# Designing a minibinder for a calponin-homology domain

The target is a tetrapod calponin-homology (CH) domain-containing protein.

Target sequence: MRTSRAPSDEKTAQLRKDIESHLNVTLQDSLCESLANGVILCQLLNHLRPRSIPFIHVPSPAVPKLNPVKCRKNVDSFLEACQRLGVPEEDLCSPHDILDCDGLGRLHNTVQSLLLRRTMSPKP

Starting binder sequence: MSEEEITDETILEAVRLLEEAERRAREAGREPKNSPAVYRVYNFGRLAMAERYGEDLSEEDRRELLEDLRAFRSAKELIDFARELIEEKYLNL

Backbone model:
């Protein structure tokens, strides 16, 4: 059985599954709302390779919702870290794909490439 | 531990506690759960390093981190927060 009329739906379903299983979390019904601020993606990167992104802008009681500048900084950090881990340019989505939620299929390709290239250090 | 004001040393101690717990969990073959709250403490560490050693930190980030840090009313509260995170995220691994 295949879904031929919505291949991006399959990609976004797999993207959610990959993130939830690696981070042991349950994302909101809107994958976009869960990912657009970049926090979860940066956490995924640091889960796969500890301390790869040393500064993740996160919500706090003082700043319960990140402004767009902070969201962009997180997303840029994620994509730059993906490059450092060997994700080729052809697999990298743009910051726009994440921030504007109109390229989650391309983000799935980025995350798939990242997961394939994951190398755990023998010693952390 | 002091219930006095939070200092750079307090922040760096909280960071050290979390880093040690994560390292021990990974050495034991466990995967610690990442949590946004852990990054609040790590980000305070960046603030402390910027204040002490001049590491790069934008003025806007500095201002926001100082605002977030005010949520903790004493050195003890920050250290207890770190210990609660360790208990929730790492000790059962």
């Amino acid at each position: 059985m295949r879904t031929s009329r919505a291949p991006s739906d399959e990609k976004t379903a797999q993207l959610r599954k990959d993130i939830e299983s690696h981070l042991n979390v349950t994302l909101q019904d809107s994958l976009c709302e869960s990912l657009a601020n970049g926090v979860i993606l940066c956490q995924l990167l640091n889960h796969l390779r500890p301390r790869s992104i040393p500064f993740i802008h996160v919500p706090s009681p003082a700043v319960p919702k990140l402004n767009p500048v902070k969201c962009r900084k997180n997303v840029d950090s994620f994509l730059e870290a993906c490059q450092r881990l060997g994700v080729p340019e052809e697999d990298l989505c743009s910051p726009h794909d994440i921030l504007d939620c109109d390229g989650l299929g391309r983000l799935h390709n980025t995350v798939q490439s990242l997961l394939l290239r994951r190398t755990m250090s023998p010693k952390p | 531990m002091s219930e006095e004001e939070i200092t750079d040393e307090t922040i760096l101690e909280a960071v050290r506690l979390l880093e040690e717990a994560e390292r021990r969990a990974r050495e034991a073959g466990r995967e610690p759960k990442n949590s946004p709250a852990v990054y609040r403490v790590y980000n305070f560490g960046r603030l402390a390093m910027a204040e002490r050693y001049g590491e790069d930190l934008s003025e806007e980030d500095r201002r926001e981190l100082l605002e977030d840090l005010r949520a903790f009313r004493s050195a003890k509260e920050l250290i207890d927060f770190a210990r609660e995170l360790i208990e929730e995220k790492y000790l059962n691994l």

All structures and binding outcomes here are computed, and none is an experimental measurement.

1. The first variant changes the binder's R to Y at position 26 and E to R at position 64. Its affinity is estimated to be far below that of the starting design, our baseline. R26 rests against the target's P50, and E64 forms a salt bridge with the target's K70. The variant has no reliable bound pose. Putting a positive charge beside K70 may hurt, but either replacement could be responsible.

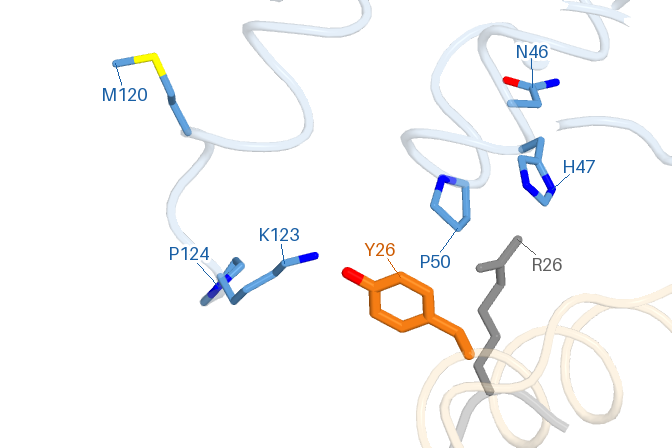
R to Y at position 26, near the target's N46, H47 and P50, with the old side chain gray, the new one orange and target residues blue. Each close-up shows one of several predicted models, with close polar atoms joined by dashes; the discussion ignores those that don't recur across predictions.

2. Replacing R with S at position 40 and R with I at position 46 is predicted to reduce affinity sharply. In the binder's second helix, R40 lies against the target's S60 and P61, and R46 against its P54 and F55. The shorter S40 only grazes V58 and P59, and I46 just brushes P54, which suggests lost packing.

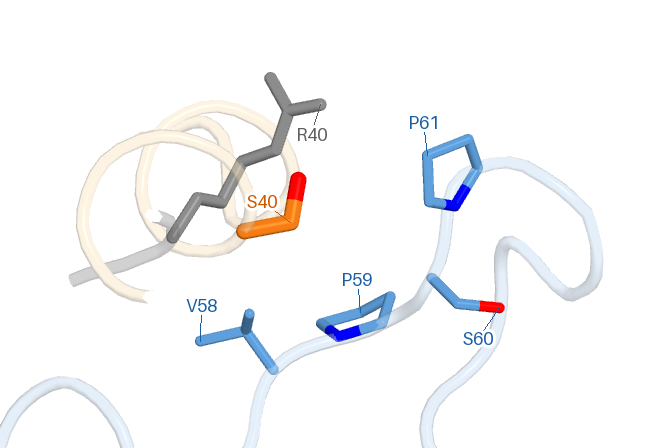
R to S at position 40, with target residues V58 through P61.

3. With R to K at position 40 and D to E at position 61, the modelled binder should bind much less tightly than the baseline. D61, in the third helix, touches the target's F55 and pairs with its K70 and K73. Both replacements conserve charge, yet no dependable pose emerges, so there are no new contacts to explain the drop.

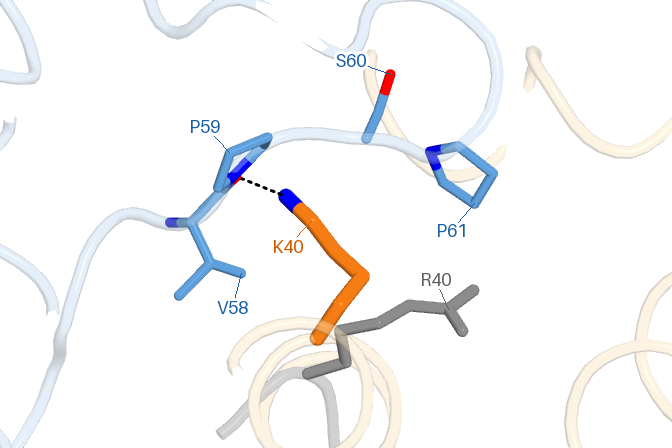
R to K at position 40, beside the target's S60 and P61.

4. Under Y to K at position 39 and R to Y at position 46, predicted binding is badly impaired. The binder's Y39 sits against the target's Q43, I56 and V58 and hydrogen-bonds to its N46, while the binder's R46 covers P54 and F55. The variant cannot be placed with confidence, and the two effects cannot be separated.

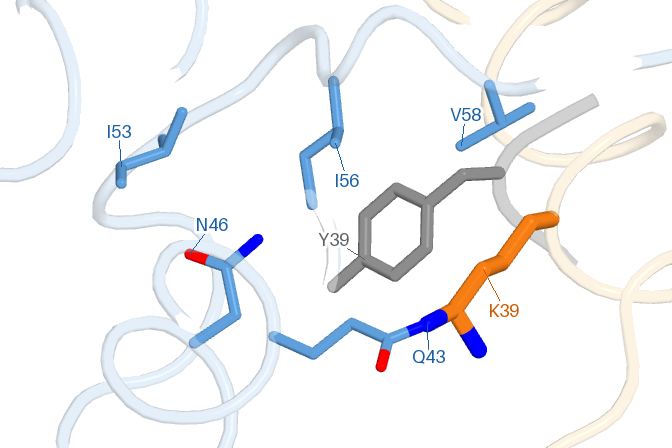
Y to K at position 39, among the target's Q43, N46, I56 and V58.

5. Introducing P to N at position 36 improves computed binding. In the second helix, P36 touches the target's V39 and V58. N36 keeps the V58 contact and adds a hydrogen bond to the target's Q43. An amide can donate a hydrogen bond where proline cannot, which probably accounts for the gain. This variant becomes the baseline.

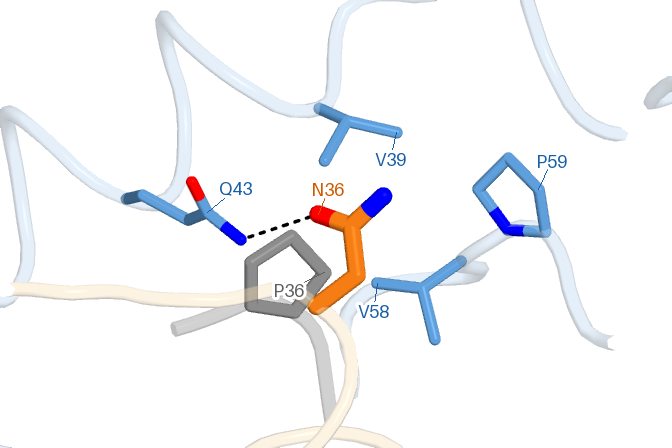
P to N at position 36, with the target's V39, Q43 and V58.

6. The prediction suggests that N to L at position 43, with D to M at position 61, leaves affinity much lower. The binder's N43 hydrogen-bonds to the backbone of the target's I56, D61 pairs with its K70, and both touch F55. Neither nonpolar side chain can make those polar interactions, a plausible reason why no convincing pose appears.

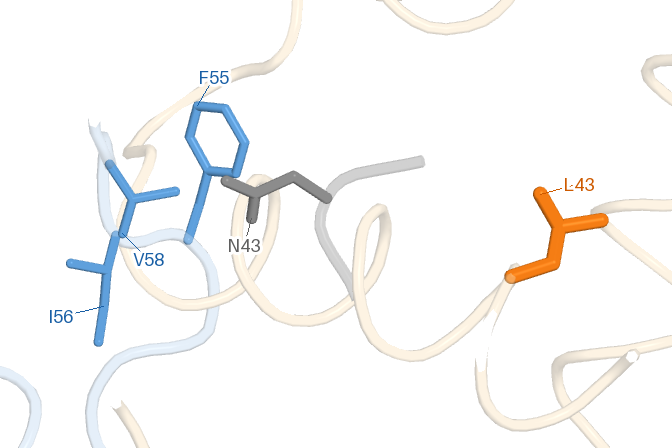
N to L at position 43, laid onto the earlier design's pose beside the target's F55, I56 and V58.

7. For N to M at position 34 and E to H at position 60, estimated affinity is well below the baseline's. The binder's loop residue N34 contacts the target's L23, whereas M34 only skims Q43. In the third helix, E60's salt bridge to the target's K70 gives way to a faint touch from H60. A new hydrogen bond from the binder's E31 to the target's H47 apparently cannot compensate.

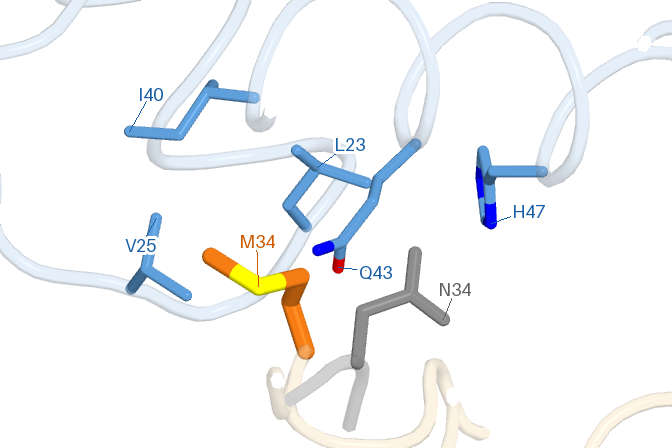
N to M at position 34, near the target's L23, V25 and Q43.

8. On its own, E to R at position 60 is predicted to be affinity-reducing. Where glutamate pairs with the target's K70, arginine brings a like charge close to it. Trading attraction for repulsion is the likely cost, and the histidine variant also fits a preference for an acid here.

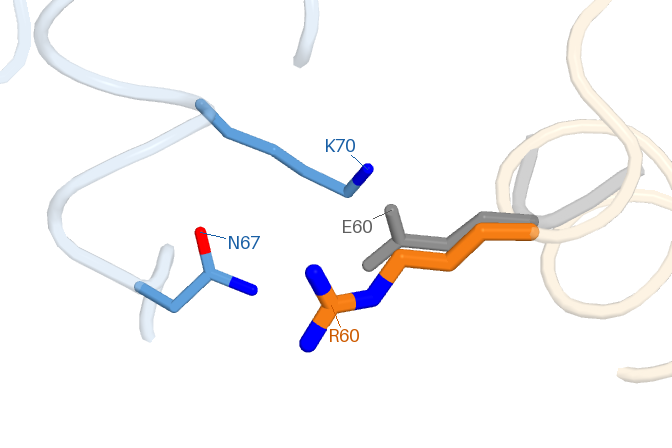
E to R at position 60, with the target's N67 and K70.

9. A variant with L to I at position 65 and D to L at position 68 is expected to bind far more weakly than the baseline. The binder's L65 leans on the target's F55, and D68 on its S60. Isoleucine branches closer to the backbone, and leucine cannot hydrogen-bond to serine. Either might matter, but the pose is too uncertain to tell.

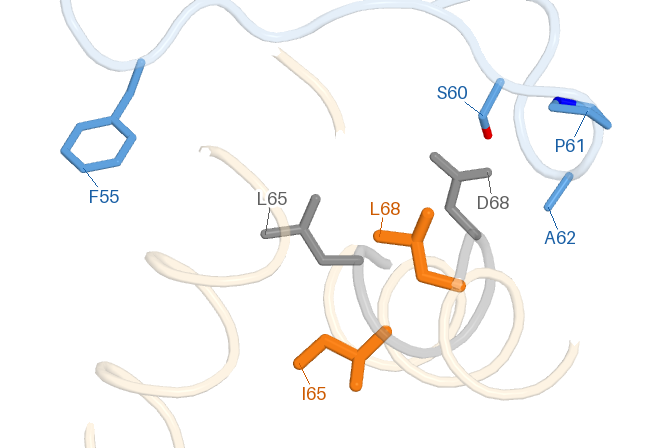
D to L at position 68 and L to I at position 65, near the target's F55, S60 and A62.

10. Computed binding is weaker with D to E at position 61 alone. The longer acid still touches the target's F55 and now reaches its H57, but its salt bridge moves from K70 to K73. Aspartate's shorter reach seems to suit this spot better, even though the charge is the same.

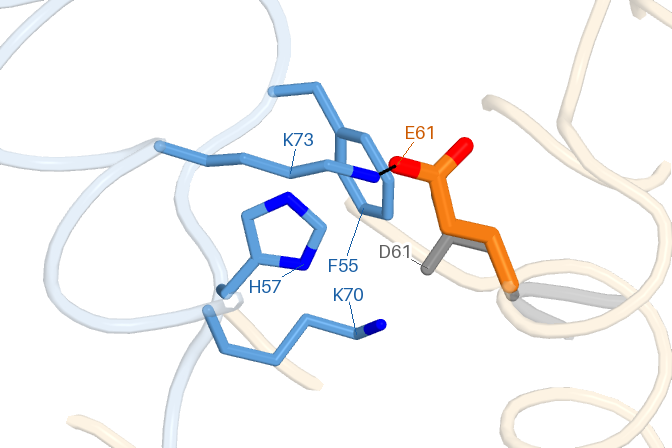
D to E at position 61, with the target's F55, H57, K70 and K73.

11. Together, R to S at position 40 and E to D at position 64 strongly impair predicted binding. S40 again gives up the target's S60 and P61 for a glancing touch on V58 and P59. D64 keeps glutamate's contact with the target's V63 and its salt bridge to K70. The binder's L57 gains contact with F55, and its D68 gains hydrogen bonds to S60 and the A62 backbone, but these appear insufficient.

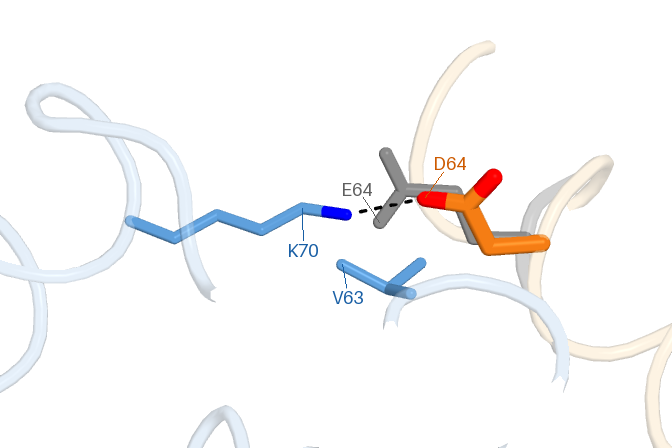
E to D at position 64, beside the target's V63 and K70.

12. In the model, E to D at position 64 by itself seems to leave affinity about where it was. D64 retains the target's V63 and K70. Elsewhere in the binder, D61 gains a salt bridge to K73, while E60 loses K70 and L65 loses F55. The baseline keeps E64, and the result points to S40 as the main liability in the previous variant.

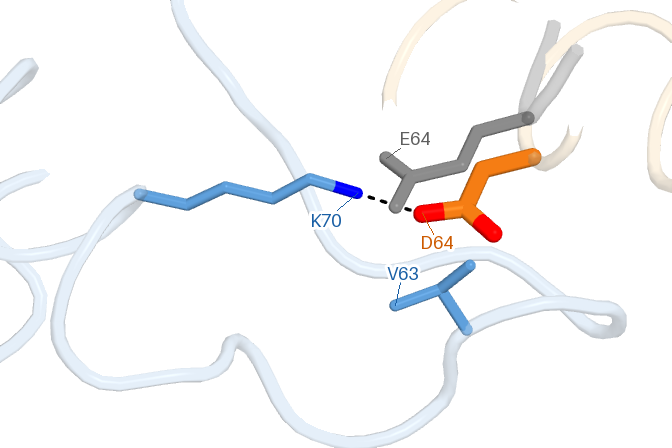
E to D at position 64 as a lone replacement, with the target's V63 and K70.

13. With N to P at position 34 and Y to D at position 39, estimated affinity is higher than the baseline's. P34 extends the loop's contact from the target's L23 to V25 and Q43, a partly nonpolar patch that plausibly suits its ring. D39 gives up tyrosine's contacts with the target's N46 and I56, but keeps V58 and hydrogen-bonds to Q43. The binder's E31, Y42 and L57 also settle against H47, R51 and F55, respectively. Neither replacement can be credited alone, and both enter the baseline.

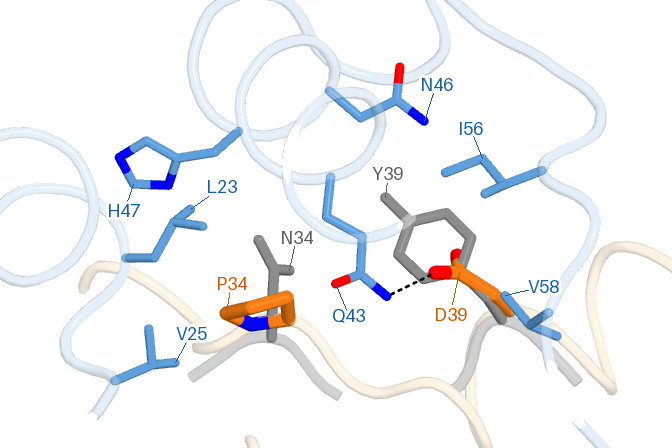
Y to D at position 39 and N to P at position 34, with the target's L23, V25, Q43 and V58.

14. Replacing E with D at position 19 is predicted to be roughly affinity-neutral. In the first helix, E19 only brushes the target's R51, and the shorter D19 makes no lasting contact. There seems to be little to lose in this pose, and E19 stays.

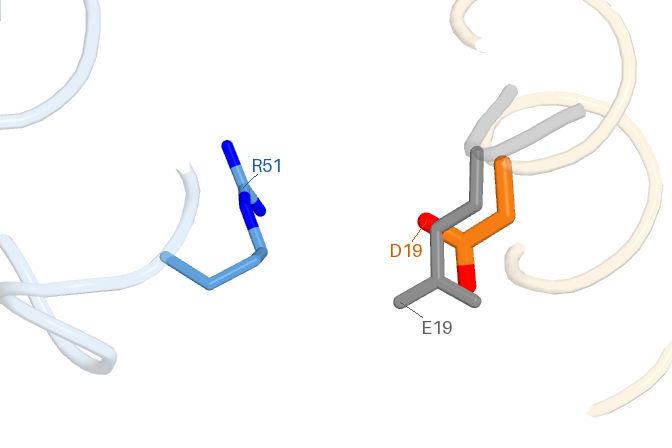
E to D at position 19, with the target's R51.

15. The variant with R to K at position 30 and R to L at position 40 is expected to bind more tightly than the baseline. Neither residue at loop position 30 holds a steady target contact. L40 keeps the target's S60 but lets go of P61. The binder's R46 gains contact with F55, and its D68 gains hydrogen bonds to S60 and the A62 backbone. Leucine may supply packing that serine cannot, though its effect is not isolated. Both replacements are carried forward.

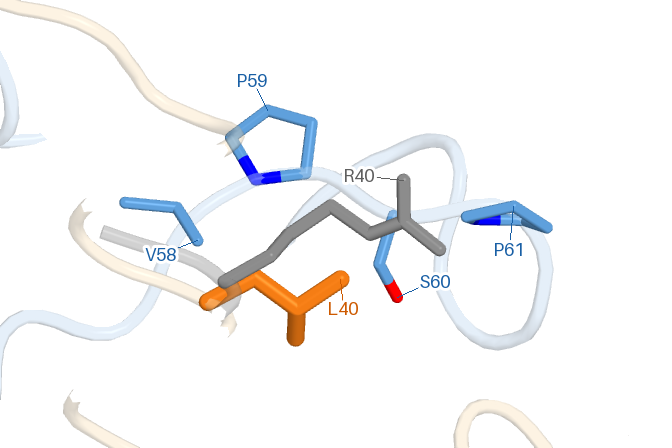
R to L at position 40, alongside target residues V58 through P61.

16. Under P to K at position 34 and L to A at position 57, modelled binding falls steeply. K34 touches the target's Q43 but loses L23 and V25, while the small A57, also in a loop, no longer reaches F55. The binder's R26, E31 and K33 lose their contacts with P50, H47 and N24, although R46 picks up P54. Lost nonpolar packing at either site could explain the fall, and the baseline stands.

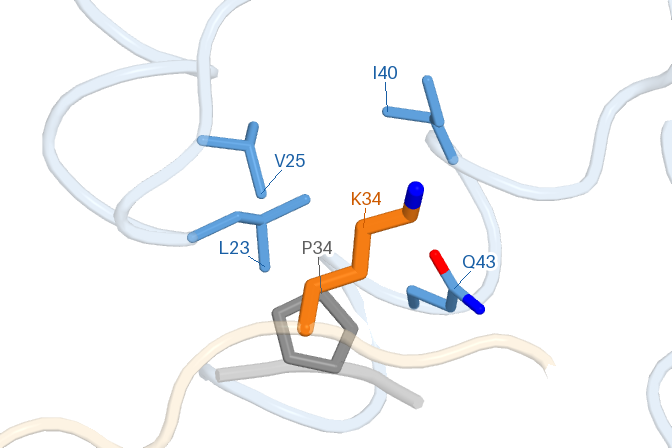
P to K at position 34, near the target's L23, V25 and Q43.

The best design overall is variant 15, which carries K30, P34, N36, D39 and L40. It has a confidently modelled interface and is predicted to bind far better than the starting design.

Final binder sequence: MSEEEITDETILEAVRLLEEAERRAREAGKEPKPSNAVDLVYNFGRLAMAERYGEDLSEEDRRELLEDLRAFRSAKELIDFARELIEEKYLNL

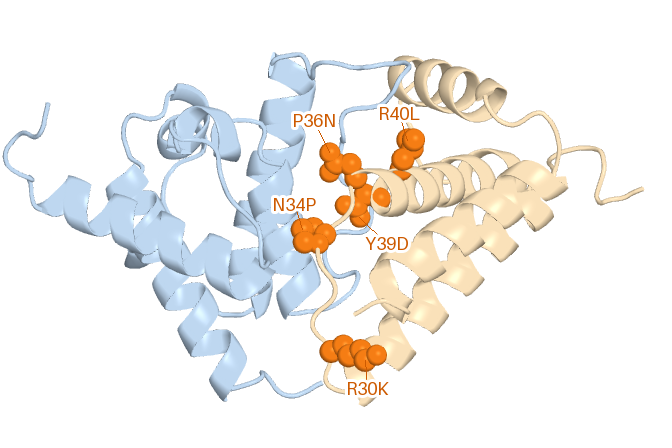
The final complex, with the target pale blue, the binder pale orange and side chains that differ from the start as orange spheres.

So what does this target want? Around its Q43 and V58, the predictions favor compact hydrogen-bonding side chains on the binder: N36, the one gain isolated to a single replacement, and D39, which arrives with P34 against the target's L23 and V25. The target's F55 is covered by the binder's N43, R46, L57 and L65, with N43 also bonding to the I56 backbone. The target's S60 and A62 are met by L40, E67 and a hydrogen-bonding D68. At the edge, the binder's E19 forms a salt bridge with R51 in the final model, and R26 contacts H47 and P50.

Near the target's K70, the predictions favor acids: E at binder position 60, D over E at 61, and either at 64. They argue against a positive charge at 60 and, by inference, serine at 40. Nonpolar replacements for N43, D61 or D68, methionine or lysine at 34, and alanine at 57 also look unpromising, though each is seen only alongside another replacement.